A greasy surface is easy to stick to and hard to fit well. This site, on a PEP-CTERM sorting domain-containing protein from an uncultured Rhodoblastus species, shows a binder three phenylalanines, Phe64, Phe99 and Phe146, with Leu62 and Pro152 nearby. Polar groups are mixed in among them: Asn97, Ser114, Asp102 and stretches of exposed backbone. A good binder has to cover the rings with side chains of the right size and still satisfy the polar groups in between.

The target sequence, which may be one domain of the protein: MKKTTSLAAAALACALLAPPQARAAILLNLTDPPDQTDTAYSLAFTAAGPLTTISIGGYQILDFEQTANIGVFLNGAGANLLGAAWTLTPAAPLFTNTFTYDDGTPVPALVFGSSGAGAYDTYAQTFATTAGQSYSVNFLFSNDLFGGGATPSGLLVTELSPPPVSGGIPEPSTWMLMLLGLAGVGFLGRRQTRPSPAAVA

The binder is a nanobody, numbered here simply by position along its chain. The starting sequence: EVQLQASGGGLVQAGGSLRLSCAASRSLVDMVLSGWYRQAPGKQRELVASINSGGGTIYPDSVKGRFAISRDNAENTVYLQMNSLKPEDTAVYYCNTYYSAVEEFWGQGTQVTVSS

The two are predicted to dock like this:
């Protein structure tokens, strides 16, 4: 029995020695929220490392929703850490029901339409942070732009701030697994809920 | 089942205009949302215009001021008027219509080609 106990202990020890998998923290998860127009949100996080990714995922089935006046601020003030370029991961590989527009700020507003309930079109930006510092994600949210019905709708805001790598050179697969784990968990893994355009009539 | 028939595409010179039509086999009176989308080769399909039951419209900046969506309930048709066309507007255009959260229908594509 000692060899079986040693094998179980070795397997557990190997699992415990594996690098921790970075996971996105949920800053906001609205599902079917009440009808709202330009509601201000300020979502705090503490950065764990030198790079942080903010992701904003949305859907609105019967109308459109938006996040506008979007920013990330160190200690809630100062320069906006976000830029003009969003990276879009659509809920379906060949369809987007979403777009950006110039709202008069340096960071384009995000508009979300139908991608199926619980199926997010997701915009992300990565920016420099300092481990241990406090940041806020600020925006104005509207979930029924034209009165078609506030629900079904959803808004999911996440942050990923992996800790700094050690002074040694980590295995490239460790970094890629951390980053791929984030990309695959919340934003790319949804089931297809909107069919392709109908076959020719 | 609802059928949507998209038509009105064609070849046009830059600066020209086209009007696309999306004819529905079901009355548009109880439509909640309708839209026009376009897809260029190798690109994702993107929204270009949407209209809701109350007549509210939305456009991305790339077409705002040049494209106009409208509907005619008597003809059961949603229109896309495209003005000041540019070569980058070249795509297959698709329409859709929602009658509820679970009643979404798509038309077949109509090709729009804008030559310089």
């Amino acid at each position: 029995m000692k060899k079986t106990t040693s094998l179980a202990a070795a397997a557990l020890a190997c699992a415990l020695l594996a690098p921790p998998q970075a996971r996105a923290a949920i800053l906001l998860n609205l599902t079917d929220p009440p009808d709202q127009t330009d509601t201000a949100y300020s979502l705090a996080f503490t950065a764990a490392g030198p790079l942080t990714t903010i992701s904003i995922g949305g859907y609105q089935i019967l109308d459109f929703e938006q996040t506008a006046n979007i920013g990330v601020f160190l200690n809630g003030a100062g320069a906006n850490l976000l830029g003009a370029a969003w990276t879009l991961t659509p809920a379906a590989p060949l369809f987007t029901n979403t777009f950006t527009y110039d709202d008069g700020t340096p960071v384009p507003a995000l508009v979300f339409g139908s991608s199926g309930a619980g199926a997010y079109d997701t915009y992300a930006q990565t920016f420099a942070t300092t481990a241990g510092q406090s940041y806020s994600v600020n925006f104005l949210f509207s979930n029924d732009l034209f009165g078609g019905g506030a629900t079904p709708s959803g808004l999911l805001v996440t942050e990923l701030s992996p800790p700094p790598v050690s002074g040694g050179i980590p295995e490239p697969s460790t970094w890629m697994l951390m980053l791929l784990g984030l990309a695959g968990v919340g934003f790319l893994g949804r089931r297809q809920t909107r069919p392709s355009p109908a076959a020719v009539a | 089942e609802v059928q949507l028939q998209a038509s009105g595409g064609g070849l046009v010179q830059a600066g020209g205009s086209l009007r696309l039509s999306c004819a529905a086999s079901r009355s548009l009176v109880d439509m909640v949302l309708s839209g026009w989308y376009r897809q260029a080769p190798g690109k994702q399909r993107e929204l270009v215009a949407s209209i809701n039951s109350g007549g509210g419209t939305i456009y991305p900046d790339s077409v705002k001021g040049r494209f106009a969506i409208s509907r005619d309930n008597a003809e059961n048709t949603v229109y896309l008027q495209m003005n000041s066309l540019k070569p980058e507007d070249t795509a297959v255009y698709y329409c859709n219509t929602y009658y509820s959260a679970v009643e979404e229908f798509w038309g077949q594509g109509t090709q729009v080609t804008v030559s310089s």

Everything below, structures and outcomes alike, is computed rather than measured: plausible, but untested at the bench.

In the starting complex, the binder's CDR1 residues Val32 and Leu33 cover the target's Leu62 and Phe64. In CDR2, Ile58 touches all three phenylalanines, Ser50 sits against Phe64, and Asn52 hydrogen-bonds to the backbone of Phe146. In CDR3, Tyr98 hydrogen-bonds to Ser114 and Ala101 rests on Pro152. The framework helps too: Tyr37 bonds to Asn97, Arg45 pairs backbone to backbone with Leu94 and Thr96, Leu47 and Pro60 reach Phe99, and Asp61 bonds to the backbone of Asp102.

Is a variant with valine 32 to isoleucine and serine 50 to lysine tolerated without loss of affinity? No, predicted affinity drops heavily, and the parent sequence stays as it is. In the parent, the binder's Val32 covers Leu62 and its Ser50 sits against Phe64. The model finds no trustworthy placement for the variant, so its new contacts can't be read. One likely problem is size: lysine is far longer than the small serine it replaces beside that ring. The isoleucine can't be cleared, since the two mutations arrive together.

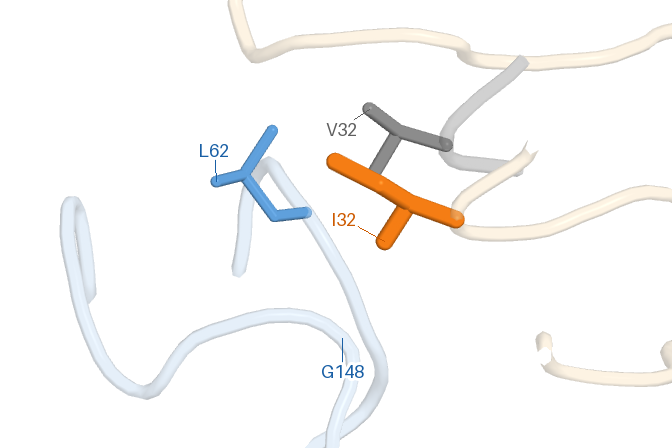
Valine 32 to isoleucine, with the old side chain in gray, the new one in orange and the target's Leu62 and Gly148 in blue. Throughout, dashed lines are the polar contacts of just the one model drawn; the discussion ignores those that don't recur across predictions.

Does combining tyrosine 59 to glycine with serine 100 to isoleucine sacrifice binding strength? Yes, some strength is predicted to be sacrificed, so the parent sequence is kept. Both binder residues are peripheral. Tyr59, in CDR2, only grazes Phe99, and Ser100, in CDR3, only grazes Leu62. The variant gets no dependable pose. Glycine has no side chain, so the light touch on Phe99 probably disappears, but the data can't say which mutation costs more.

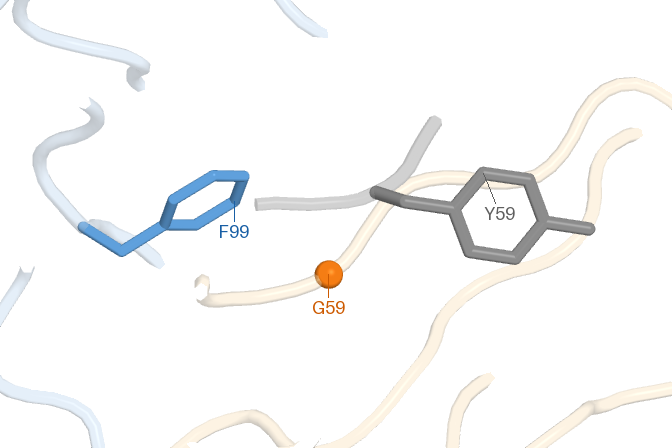
Tyrosine 59 to glycine, shown beside the target's Phe99.

I only have budget for variants that improve predicted binding. Does leucine 33 to tryptophan, with tyrosine 59 to histidine and tyrosine 98 to phenylalanine, qualify? It doesn't; modelled binding falls a long way, and the parent sequence carries on. The binder's Leu33 covers Phe64, Tyr59 brushes Phe99, and Tyr98 both touches Ser114 and hydrogen-bonds to it. The new arrangement is too uncertain to interpret. Phenylalanine is tyrosine without its hydroxyl, so the bond to Ser114 is the likeliest casualty, although tryptophan's extra bulk at 33 could matter as much.

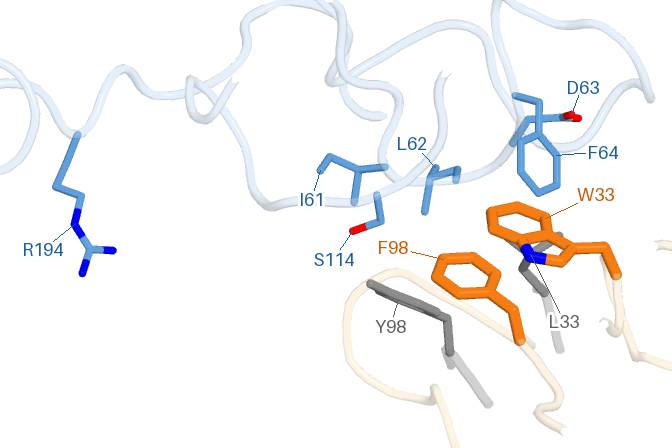
Leucine 33 to tryptophan and tyrosine 98 to phenylalanine, near the target's Leu62, Phe64 and Ser114.

How should a variant with leucine 33 to valine, tyrosine 98 to tryptophan and glutamate 104 to arginine be ranked against the parent sequence in binding the target? Far below it, by prediction, so nothing is carried forward. Position 33 now shrinks where the previous variant enlarged it, and Tyr98 gives way to a larger aromatic. Glu104, in CDR3, has no steady contact in the parent, so its reversal of charge has no contact to explain it. The model is unsure how this variant sits. Tryptophan keeps an aromatic surface but lacks tyrosine's hydroxyl, which again puts the Ser114 bond in doubt.

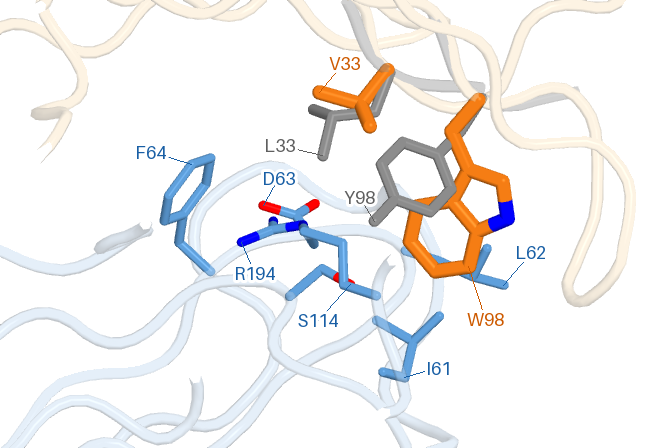
Leucine 33 to valine and tyrosine 98 to tryptophan, laid onto the parent's pose near the target's Leu62, Phe64 and Ser114.

I'd welcome your opinion on whether tyrosine 98 to methionine, serine 100 to threonine and glutamate 104 to aspartate together push the affinity of the binder up or down. Down, the prediction says, by a clear margin, and the parent sequence holds its place. The changes at 100 and 104 are mild: one keeps the hydroxyl, the other keeps the charge, and neither parent residue does much at the interface. Methionine is the larger departure, flexible and greasy where tyrosine offers a ring and a hydroxyl to Ser114. That makes it the natural suspect, but with no reliable pose and three mutations at once, it stays a suspect.

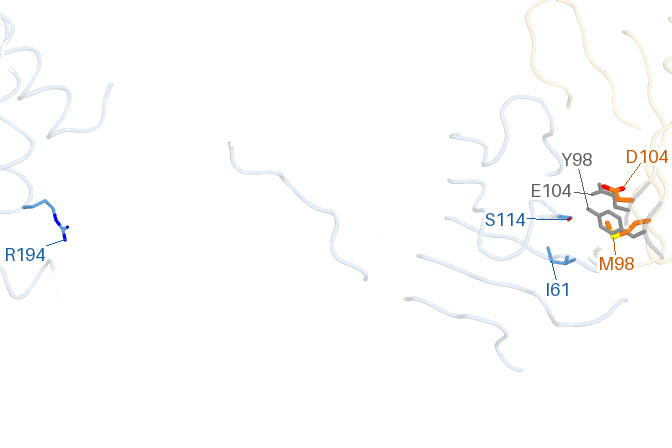
Tyrosine 98 to methionine and glutamate 104 to aspartate, with the target's Ile61, Ser114 and Arg194.

Predict the direction in which isoleucine 58 to threonine plus serine 100 to arginine shifts affinity for the target. Downward; affinity likely drops sharply, and the parent sequence is unchanged. Ile58 is the CDR2 residue that touches Phe64, Phe99 and Phe146 all at once. Threonine is smaller and carries a polar hydroxyl, so it probably covers those rings less well. Arginine at 100 also brings bulk and charge close to greasy Leu62. The variant's own contacts can't be resolved, so the blame may be shared.

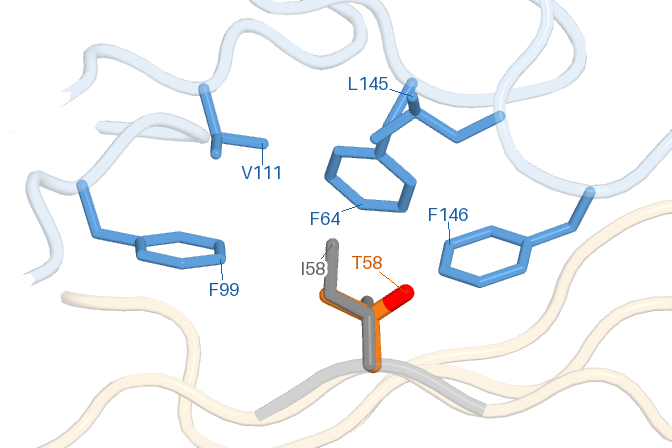
Isoleucine 58 to threonine, laid onto the parent's pose among the target's Phe64, Phe99 and Phe146.

Is the trio of leucine 33 to glutamine, glycine 56 to arginine and tyrosine 98 to tryptophan tolerated without loss of affinity? No, a large loss is predicted, and the parent sequence remains the reference. Glutamine puts a polar amide where greasy Leu33 meets Phe64, a poor match in polarity. Tryptophan again removes the hydroxyl that serves Ser114. Gly56, in CDR2, only skims Phe146 in the parent, and what arginine does there is unknown, because the model can't settle on a placement.

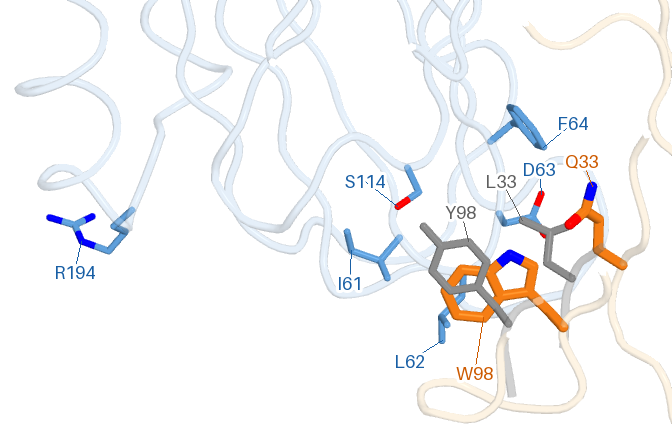
Leucine 33 to glutamine and tyrosine 98 to tryptophan, near the target's Leu62, Phe64 and Ser114.

Does a variant with serine 50 to lysine, threonine 57 to serine and isoleucine 58 to valine sacrifice binding strength? Yes, a great deal of it, according to the model, so the parent sequence stands. All three mutations fall in CDR2. Lysine returns to the spot beside Phe64, Thr57 loses a methyl group near Phe146, and Ile58 loses one carbon from the side chain that spans the three phenylalanines. Valine is still greasy, so bulky, charged lysine looks the more disruptive swap, but without a firm pose that is only an inference.

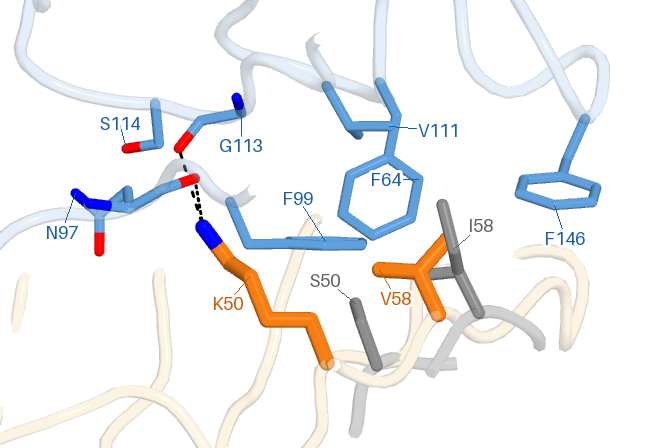
Serine 50 to lysine and isoleucine 58 to valine, with the target's Phe64, Phe99 and Phe146.

I only have budget for variants that improve predicted binding. Does valine 32 to glycine with tyrosine 98 to tryptophan qualify? It doesn't; expected binding goes down, and the parent sequence is retained. Glycine strips away the side chain that covers Leu62, while tryptophan once more replaces the tyrosine that bonds to Ser114. Either loss could account for the result. The replacement contacts are too uncertain to separate them.

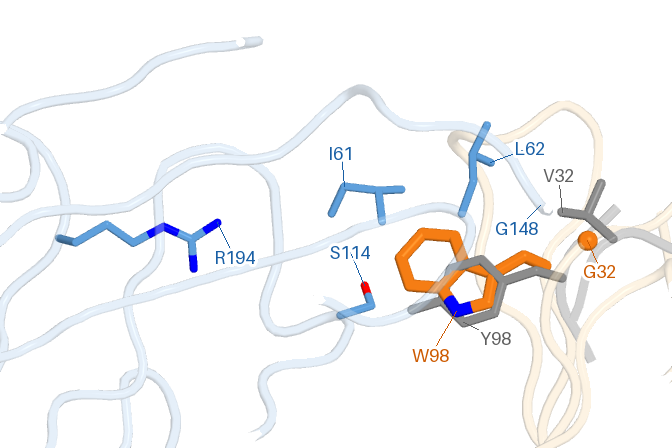
Valine 32 to glycine and tyrosine 98 to tryptophan, near the target's Leu62 and Ser114.

How should the variant carrying asparagine 52 to proline, serine 100 to isoleucine and glutamate 104 to leucine be ranked against the parent sequence in binding the target? Far below it, the model predicts, and none of the three is adopted. Asn52, in CDR2, uses its side chain to hydrogen-bond to the backbone of Phe146 and also touches that residue. Proline's side chain can't form such a bond, which is the simplest reason for the drop. The two greasy CDR3 replacements may contribute, and the pose is too doubtful to tell.

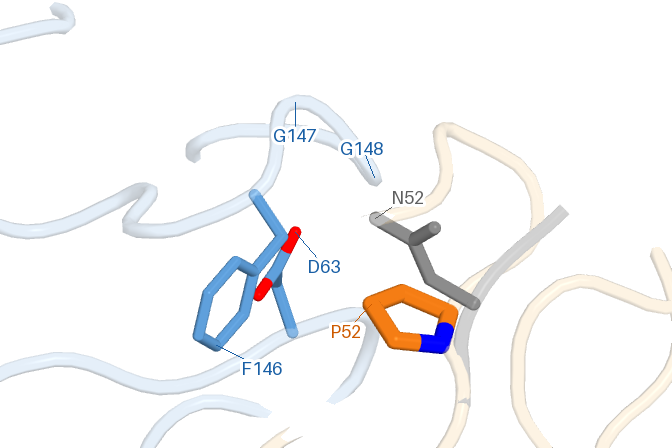
Asparagine 52 to proline, laid onto the parent's pose near the target's Asp63 and Phe146.

I'd welcome your opinion on whether glycine 56 to serine, threonine 57 to alanine and isoleucine 58 to threonine push the affinity of the binder up or down. Down, and by a large predicted margin; the parent sequence goes on unaltered. Gly56 and Thr57 only graze Phe146, whereas Ile58 is in full contact with three phenylalanines. Threonine at 58 gives up greasy surface, as it did when paired with arginine 100, so it is the likelier cause. No reliable pose exists to confirm this.

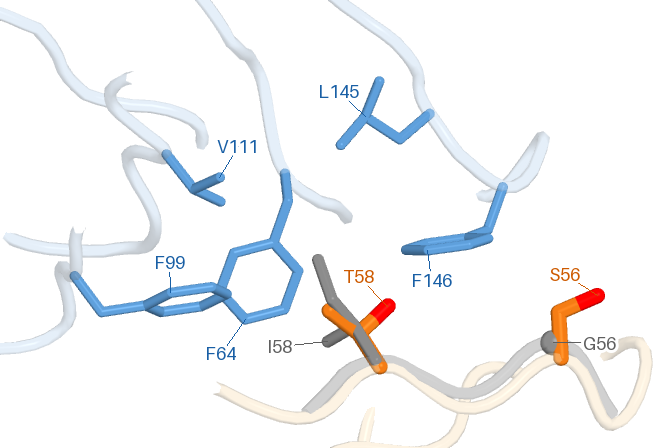
Glycine 56 to serine and isoleucine 58 to threonine, laid onto the parent's pose among the target's Phe64, Phe99 and Phe146.

Predict the direction in which valine 32 to isoleucine and alanine 101 to valine shift affinity for the target. Downward; affinity likely drops a long way, and the parent sequence is kept. Both mutations only add greasy bulk, one beside Leu62 and the other, in CDR3, beside Pro152. Greasy on greasy sounds harmless, so crowding is a reasonable guess. The contacts themselves don't settle it, since the model offers no firm placement.

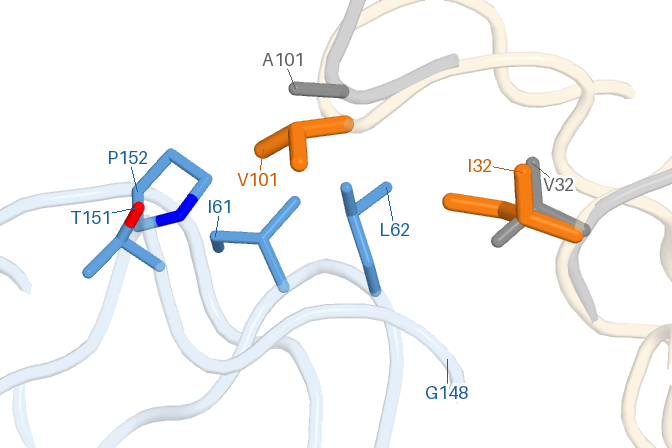
Valine 32 to isoleucine and alanine 101 to valine, laid onto the parent's pose near the target's Leu62 and Pro152.

Is threonine 57 to aspartate, together with isoleucine 58 to valine, tolerated without loss of affinity? No, predicted affinity falls steeply, and the parent sequence stays in place. Aspartate brings a negative charge close to the greasy ring of Phe146, while valine trims the side chain that touches all three phenylalanines. Both changes plausibly hurt, and the unresolved pose leaves their shares unknown.

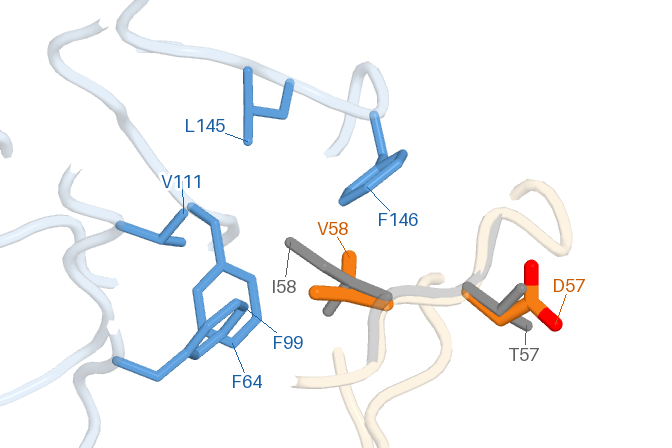
Threonine 57 to aspartate and isoleucine 58 to valine, laid onto the parent's pose near the target's Phe64, Phe99 and Phe146.

Does a variant with glycine 54 to lysine, glycine 56 to lysine and alanine 101 to valine sacrifice binding strength? No, strength improves greatly in the prediction, and all three mutations join the parent sequence. This time the pose is clear enough to read. Lys56 now rests against Phe146, which Gly56 only skimmed; lysine's long carbon chain gives it something to cover the ring with. Val101 leaves Pro152 and touches Ile61 and Leu62 instead, and the unchanged Ser50 adds contact with Phe146. Lys54 makes no steady contact. The gain belongs to the set, as no variant separates its members.

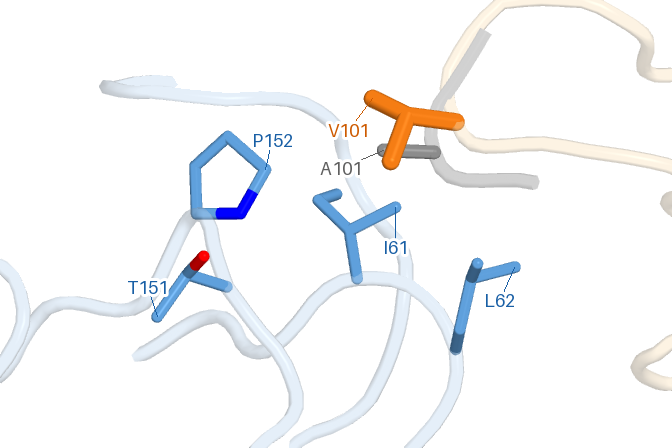
Alanine 101 to valine, with the target's Ile61, Leu62 and Pro152.

I only have budget for variants that improve predicted binding. Does serine 50 to isoleucine, with threonine 57 to asparagine and tyrosine 59 to leucine, qualify? It doesn't; modelled binding drops severely, and the parent sequence, with its two lysines and Val101, is unchanged. Here the contacts are readable but don't explain the size of the fall. Ile50 still touches Phe64 and Phe146, Asn57 still grazes Phe146, and Leu59 lightly reaches Phe99 and Tyr101. Elsewhere, Val32 loses Leu62 and Ile58 loses Phe64, while Leu33 gains Phe64, Ile58 gains Tyr101, and Asp61 gains a backbone-to-backbone bond with the target's Thr100. Bulkier isoleucine may disturb the fit around it, but that is a guess.

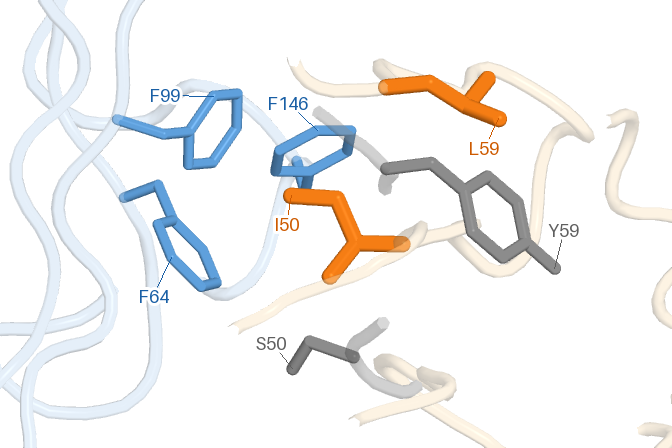
Serine 50 to isoleucine and tyrosine 59 to leucine, near the target's Phe64, Phe99 and Phe146.

How should a variant with aspartate 30 to arginine and tyrosine 99 to valine be ranked against the parent sequence in binding the target? Above it, by a clear predicted margin, so both mutations are carried forward. Neither the old nor the new residues, in CDR1 and CDR3 respectively, make steady contact with the target. The one recorded change is a loss: Tyr37 no longer packs against Asn97. The contacts therefore don't explain the gain, and nothing shows which mutation supplies it.

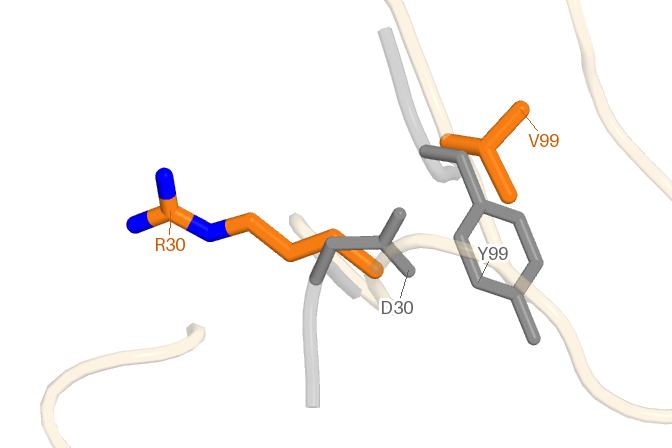
Aspartate 30 to arginine and tyrosine 99 to valine, where no target residue lies close enough to be drawn.

That variant is the overall best, predicted to bind far better than the starting design. It carries five mutations: Arg30, Lys54, Lys56, Val99 and Val101. Its full sequence: EVQLQASGGGLVQAGGSLRLSCAASRSLVRMVLSGWYRQAPGKQRELVASINSKGKTIYPDSVKGRFAISRDNAENTVYLQMNSLKPEDTAVYYCNTYVSVVEEFWGQGTQVTVSS

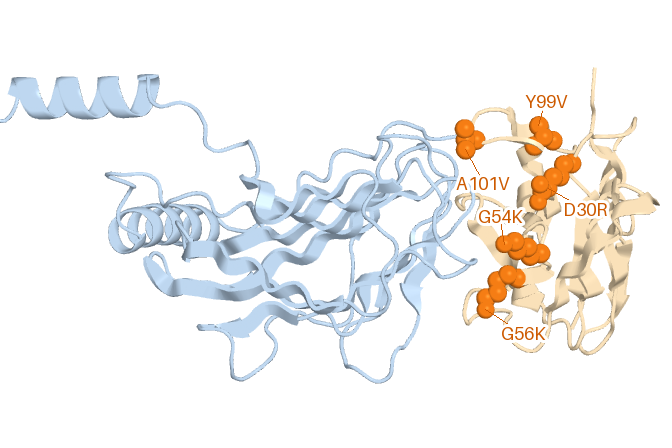
The whole final complex, with the target in pale blue, the binder in pale orange and the five changed side chains as orange spheres.

What does this target want from a binder? Above all, the predictions favor a well-fitted greasy surface over Phe64, Phe99 and Phe146. Isoleucine at 58 spans all three, and every variant that trims it to valine or threonine loses heavily, though always with other mutations alongside. Leucine at 33 looks similarly particular: larger, smaller and polar replacements all appear in losing variants. Position 32 favors valine, which covers Leu62. Isoleucine there loses in two different pairings, one of them with Val101, which later appears in a winning set.

Position 50 favors a small side chain. Lysine and isoleucine both appear in variants that lose badly, so greasiness alone is no remedy. At 56, by contrast, a long side chain can pay: lysine covers Phe146 in a winning set, whereas arginine and serine appear only in losing combinations.

The polar groups need partners as well. Tyrosine at 98 serves Ser114, and phenylalanine, tryptophan and methionine, none of which has its hydroxyl, all turn up in losing variants. Asparagine at 52 holds the backbone of Phe146, and its one tested replacement, proline, comes with a large loss. The framework contacts from Tyr37, Arg45 and Asp61 persist in the final design and are best left alone, though no variant tests them.

The things to avoid, then, are bulk at 50, polarity at 33 or 58, and any swap at 98 that gives up the hydroxyl. Outside the contact surface, the gain that comes with Arg30 and Val99 is a reminder that contacts don't account for everything the model predicts.